Side-chain replacements in a minibinder against a clostridial HAD-IIB hydrolase

The surface this binder covers is mostly helical, with some strand and loop alongside, and it mixes aromatic and aliphatic side chains with charged ones. It belongs to a Cof-type HAD-IIB family hydrolase from Clostridia, and the sequence shown may be just one domain of that protein.

Target sequence: MKTLYISDMDGTLLNNSGKVPRRSVEIINGLIKKGMLFTVATARSAMSAAELLKDIDISVPAVLMNGVFLFDLKNKKAVAYHEIPKDAFFAIAEIFVQRNKSPFAFFYGDDGKFTIEYTDFKLPVHRDFYEKRQGKFYGEFKKVSEYEILDDTHPVFMSLSDEYDELKPIYDAAQKINGVTCSFYADTYTPYWFLEIYSSKASKANGAKEVMTLVGADEIAAFGDNRNDILLFSRADRKYAVKNAVPELRRIADEVIGENNNDGVAEFLKKDFKA

The binder has 69 residues and three helices, and starts as: SKEDDAKSQAFYQLVLQVLQFFKDRGIITDDEDKAYEAAKKAMQGGKLSQEEVQQIEEAFVRILEKLKN

The two are predicted to dock like this:
């Protein structure tokens, strides 16, 4: 029996400092050398996840951006992805434009490069988003007069940071469009909110199943900490909640394991994996 | 509050996604199907009655019990 081990990152594999602890790195790498199939499922982007996981020799595709990408961390390219349906993309772009908003629209090219389209920087936070990423990821920003889908590119994600009252009507309208999932939440560090839009086919749960198929695994053993891991658990054959997990996740877990700050995932893997 | 409204929407989205999984497997109950439709209504901007909110909350409890076993 071949098991795919798949872990959430924040609050699960990562400690409270947002890093994979050194002991976890050593244990997991040792088990990978023995044939363990291990990867992650996260909302984080490829750039963020790759940096945080740079010391773990993960060769199994990672489920990134809530399942938008199955991503080869070593070679920094998507193995598979879920695009926003083209009609949905243009309908949502029009909703933003009619309200004088300039979302960032993300495209993944057949050449493996990202392109980010925008029409304007309406707020300082939009320029900050650009400046923090320009020249630091595989791809580039493109200012456009209107949103377009270039040949051999595929829309994968749309986002905008703005005031709640500006985003709420866009969120409500976008939720009526078939084929997308909308995420709408407060920024921790500013009074602004984020609106994010991506394929409704994307989820950590769907991504985990897709990776299981790709690697020829027979079962999924999943690790998590929060409500958003309940869907992943619903698709897993074995379910493990870290001790710091929310009560409802602990309730449905097959076992509550050690906490994220004490290498809980890695210590469990050491006991469970048989070469 | 705005944060409370966003948390409610995230909760309804989660319930909808899990209940969709049950529907796809043919194990959804009549009460869960009502909760599915209520959650879908909320995600589309509809205003829920107290009865509909209760249906979603009760369905979530049943979801947890199903997943526990």

All structures and outcomes here are computed, with each change judged from a predicted interface and nothing measured. Each mutant is made from the baseline, meaning the best design so far, and compared with it. Replacements are always in the binder.

The first mutant changes lysine 68 to glutamate. Following this replacement, the target is predicted to be bound far worse than by the baseline. Lys68, in the binder's tail, only grazes the target's Arg251 and Ile252, yet the mutant has no reliable pose. Those light contacts don't explain so large a loss, especially as glutamate might be expected to suit a nearby arginine.

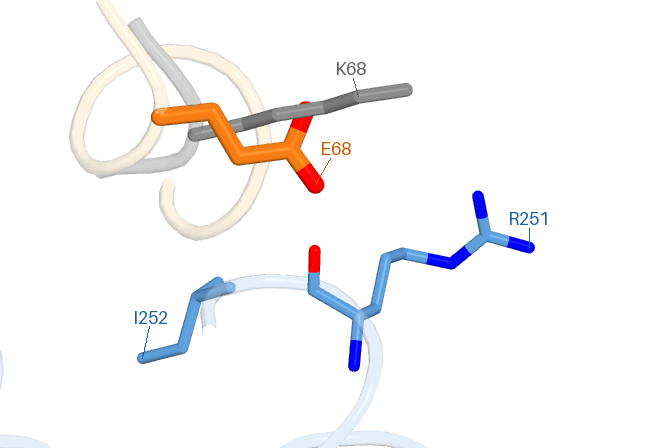
Lysine 68 to glutamate beside Arg251 and Ile252, with the old side chain gray, the new one orange and the target's residues blue. These views use one predicted model apiece and draw its polar contacts as dashes; the text goes by what most predictions agree on, which may be fewer bonds.

For glutamine 17 to methionine, the prediction is a looser binder. Gln17, in the first helix, rests against the target's Leu231, while the methionine version cannot be placed with confidence. Methionine looks like a natural partner for leucine, but this partly polar surface may suit an amide tip better.

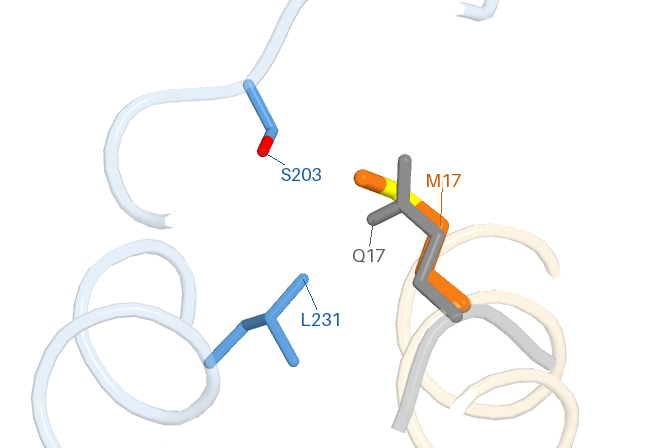
Glutamine 17 to methionine, with the target's Ser203 and Leu231.

Once methionine 43 is changed to lysine, the modelled interaction is undermined. Met43, in the second helix, hydrogen-bonds through its backbone to the target's Gln175, and the mutant finds no convincing pose. Lysine has the same backbone atoms, so that bond alone doesn't account for the result.

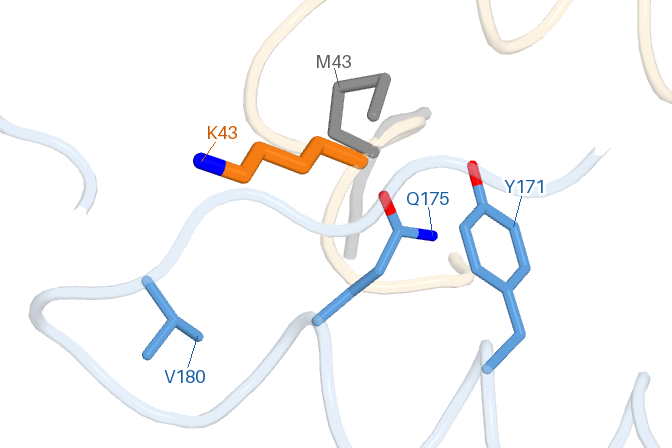
Methionine 43 to lysine, with the target's Tyr171, Gln175 and Val180.

Should aspartate 5 go to serine, glutamine 9 to arginine, glutamine 17 to glycine and phenylalanine 21 to arginine, recognition is expected to deteriorate sharply. All four lie in the first helix. Asp5 brushes the target's Tyr164, Gln9 brushes Tyr171 and Gln175, and Gln17 and Phe21 lean on Leu231 and Arg235 respectively. No dependable pose remains. Glycine removes a packing side chain and Arg21 would face a like charge, but neither can be singled out.

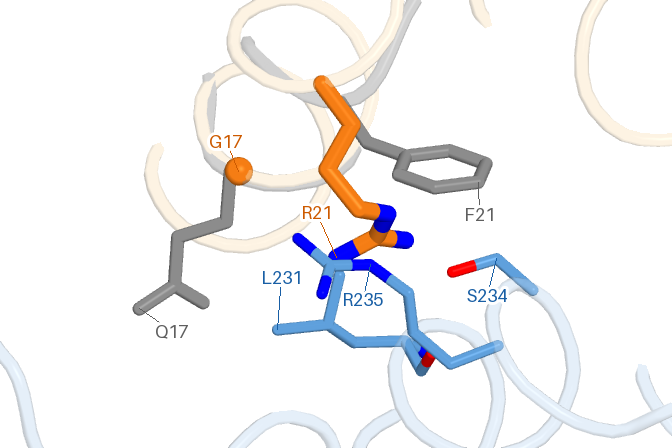
Phenylalanine 21 to arginine and glutamine 17 to glycine, overlaid on the earlier pose, with the target's Leu231, Ser234 and Arg235.

If alanine 6 becomes asparagine, glutamine 17 lysine, valine 18 leucine and phenylalanine 21 methionine, the binder is predicted to bind much worse. In the baseline, Ala6 sits against the target's Trp193, Gln17 and Val18 share Leu231, and Phe21 meets Arg235. The mutant's placement is uncertain. Larger side chains at 6 and 18 could crowd close contacts, though the four effects can't be separated.

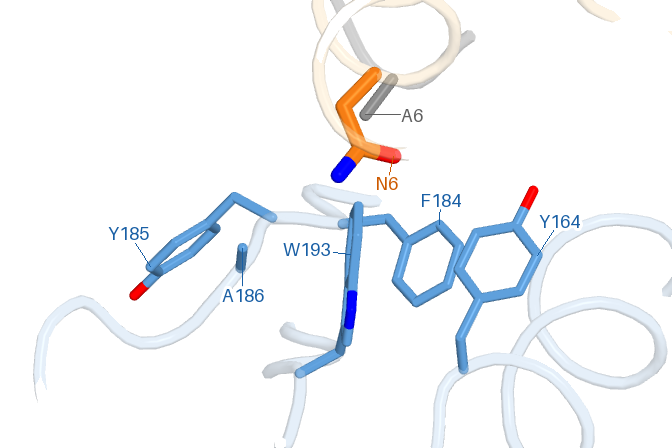
Alanine 6 to asparagine, overlaid on the earlier pose, with the target's Tyr164, Phe184, Tyr185, Ala186 and Trp193.

Following replacement of phenylalanine 60 with leucine, computed binding is far weaker. Phe60 reaches from the third helix to the target's Ile230, whereas Leu60 yields no trustworthy complex. Leucine is hydrophobic too, which suggests that the ring's reach or flat shape matters.

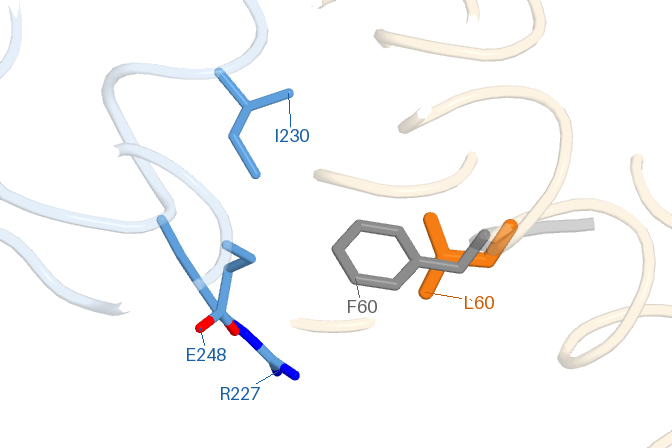
Phenylalanine 60 to leucine, overlaid on the earlier pose, with the target's Arg227, Ile230 and Glu248.

With methionine 43 changed to tyrosine, the binder is likely to be much looser. The baseline's backbone bond to the target's Gln175 again gives way to an uncertain pose. Since both a charged chain and a bulky ring do worse, the position may favor something flexible and uncharged.

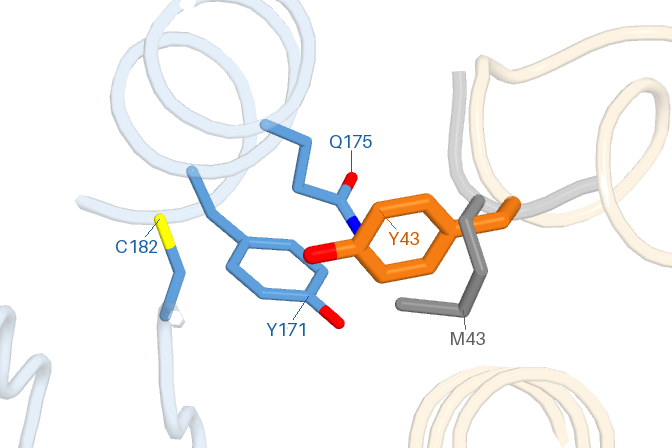
Methionine 43 to tyrosine, with the target's Tyr171, Gln175 and Cys182.

Once glutamate 3 goes to serine, glutamine 9 to isoleucine, valine 18 to alanine and leucine 64 to methionine, the predicted interaction is badly undermined. Beforehand, Glu3 lies against the target's Trp193, Gln9 skims Tyr171 and Gln175, Val18 meets Leu231, and Leu64 in the third helix contacts Glu248 and Ile252. Afterwards there is no clear docking arrangement. Shortening two packing side chains could contribute, but individual effects are unknown.

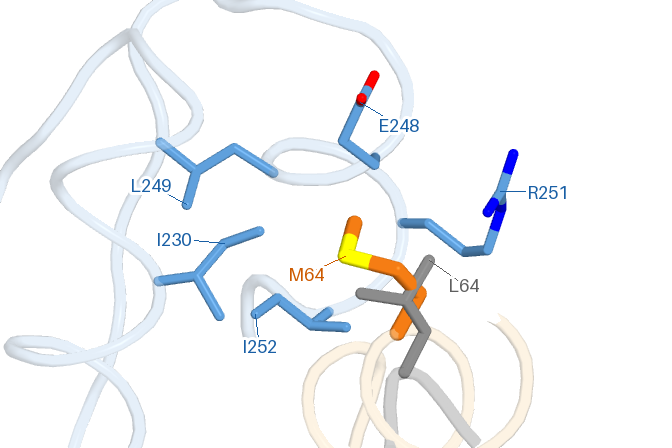
Leucine 64 to methionine, overlaid on the earlier pose, with the target's Ile230, Glu248, Leu249, Arg251 and Ile252.

Should alanine 59 be changed to glycine, recognition is expected to improve. Neither residue makes steady contact with the target from this spot in the third helix. Elsewhere, the binder's Leu14 gains packing with Leu231 and Phe60 with Arg227, while the backbone bond from Met43 to Gln175 disappears. Removing a methyl group may let the helices settle differently, an indirect effect. Gly59 joins the baseline.

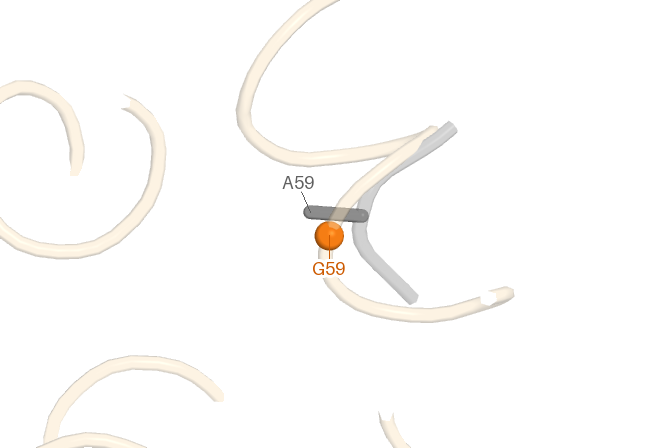
Alanine 59 to glycine, with no target residue close enough to draw.

If phenylalanine 60 becomes valine, the binder is predicted to bind far worse. The ring now spans the target's Arg227, Ile230 and Glu248, and with valine no secure pose emerges. Together with the leucine result, this suggests that smaller aliphatic side chains can't fill the site.

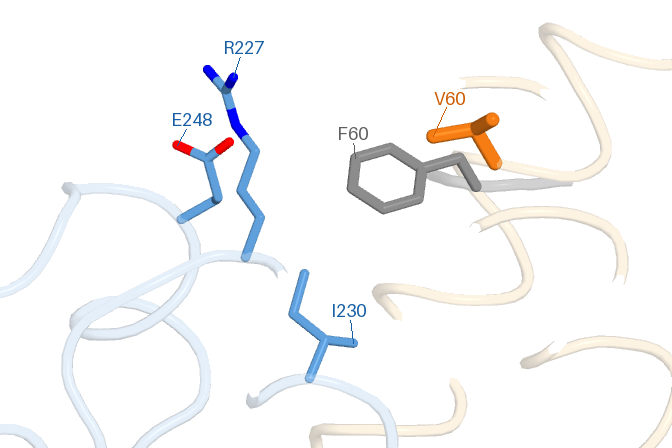
Phenylalanine 60 to valine, with the target's Arg227, Ile230 and Glu248.

Following the change of leucine 14 to tyrosine, the target is expected to be bound much less well. Leu14 nestles against the target's Arg227 and Leu231 from the middle of the first helix, and the mutant can't be positioned reliably. A rigid ring with a hydroxyl is probably too much for this space.

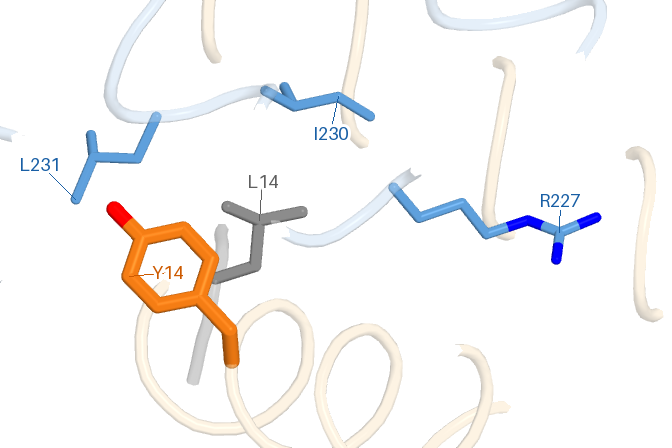
Leucine 14 to tyrosine, with the target's Arg227, Ile230 and Leu231.

For glutamine 9 to methionine, predicted binding is on par with the baseline. By now Gln9 both packs against the target's Tyr171 and hydrogen-bonds to it. Methionine keeps only the packing, so the bond seems dispensable, or is offset by a more hydrophobic contact. The baseline retains glutamine.

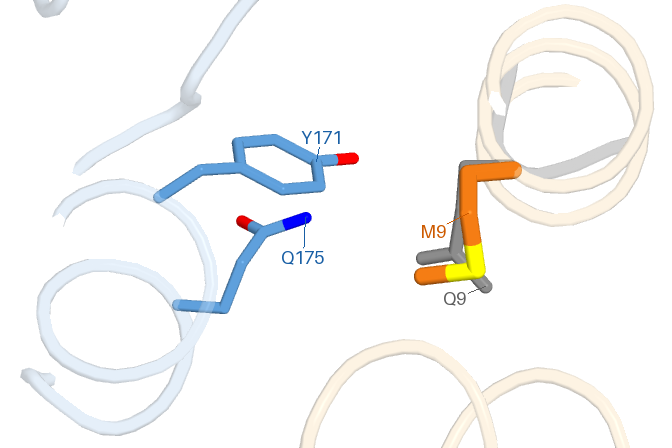
Glutamine 9 to methionine, with the target's Tyr171 and Gln175.

Once phenylalanine 21 is changed to valine, the modelled interaction is greatly strengthened. Valine touches the same target residues as the ring, Ser234 and Arg235. Meanwhile the binder's Val18 gains contact with Ile230, and its Arg25 packs against Arg235 and hydrogen-bonds to the backbone of Ser234. A compact side chain plausibly lets this end of the helix sit closer. Val21 is carried forward.

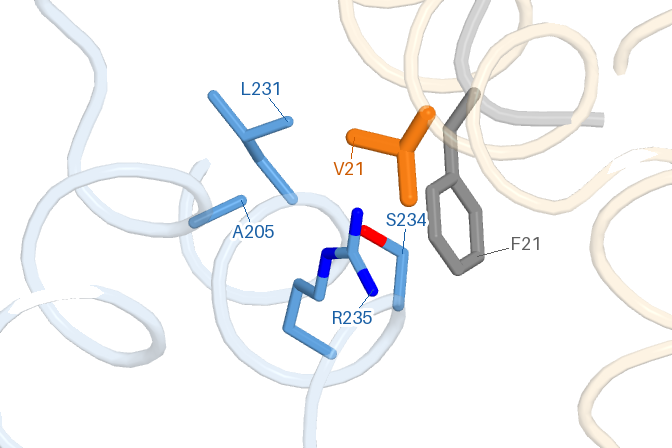
Phenylalanine 21 to valine, with the target's Ala205, Leu231, Ser234 and Arg235.

Should glutamine 9 go to tryptophan, leucine 14 to glutamate, glutamine 17 to tyrosine and leucine 64 to arginine, predicted recognition deteriorates severely. In the baseline, Gln9 bonds to the target's Tyr171, Leu14 contacts Arg227 and Leu231, Gln17 contacts Leu231, and Leu64 contacts Glu248 and Ile252. The mutant has no credible pose. Glu14 and Arg64 might seem to offer salt bridges, but they put charges where leucines cover hydrophobic surface. That is one possible cause, and the two new rings are another.

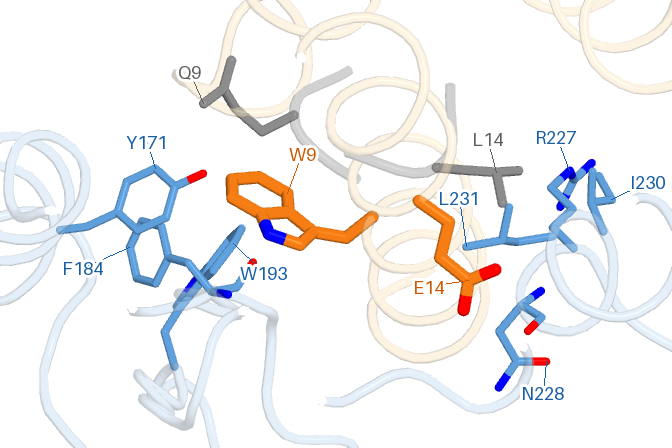
Leucine 14 to glutamate and glutamine 9 to tryptophan, with the target's Tyr171, Phe184, Trp193, Arg227, Asn228, Ile230 and Leu231.

If aspartate 5 becomes glutamate, glutamine 9 arginine, glutamine 44 lysine and phenylalanine 60 tyrosine, the binder is predicted to bind better. Glu5 hydrogen-bonds to the target's Tyr164, which the shorter aspartate only grazes. Arg9 trades glutamine's bond to Tyr171 for packing against Tyr171 and Phe184 and a bond to the Phe184 backbone. In the second helix, Lys44 bonds to Asn178, whereas Gln44 hardly reaches Gln175 and Lys176. Tyr60 keeps the ring against Arg227 and Ile230 and adds a bond to Glu248, while the binder's Asn69 loses one to Asp254.

The longer polar side chains seem to reach new partners, but credit belongs to the group. Arg9 also appears in an earlier group predicted to bind far worse, which shows how little a combined result says about one member. All four are kept.

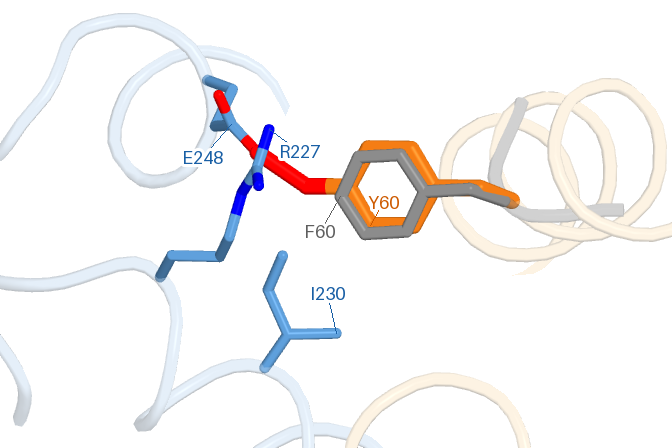
Phenylalanine 60 to tyrosine, with the target's Arg227, Ile230 and Glu248.

That mutant is the best design overall, with a confidently modelled interface and predicted binding far better than the start. It carries Glu5, Arg9, Val21, Lys44, Gly59 and Tyr60.

Final sequence: SKEDEAKSRAFYQLVLQVLQVFKDRGIITDDEDKAYEAAKKAMKGGKLSQEEVQQIEEGYVRILEKLKN

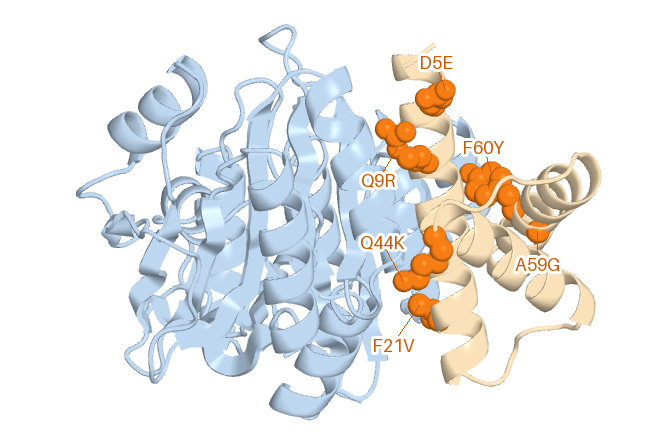
The whole final complex, with the target pale blue, the binder pale orange and side chains that differ from the start as orange spheres.

The predictions favor close packing over the target's Arg227, Ile230, Leu231, Ser234 and Ile252. On the binder, that means leucine at 14, an aromatic ring at 60 and compact valine at 21, supported by Phe11, Val18, Leu64 and Leu67, which are never varied alone. Glycine at 59 appears to help indirectly. Near the target's Tyr164 and Trp193, Lys2 and Ala6 supply further packing.

Around this core, the favored design uses long polar side chains at 5, 9, 25 and 44 to bond with the target's Tyr164, Phe184, Ser234 and Asn178, although Arg25 also sits near the like charge of Arg235. The predictions favor keeping Gln17, Met43 and Lys68. They argue against shrinking the ring at 60 to leucine or valine, placing tyrosine at 14 or 43, restoring phenylalanine at 21 or reversing the charge at 68.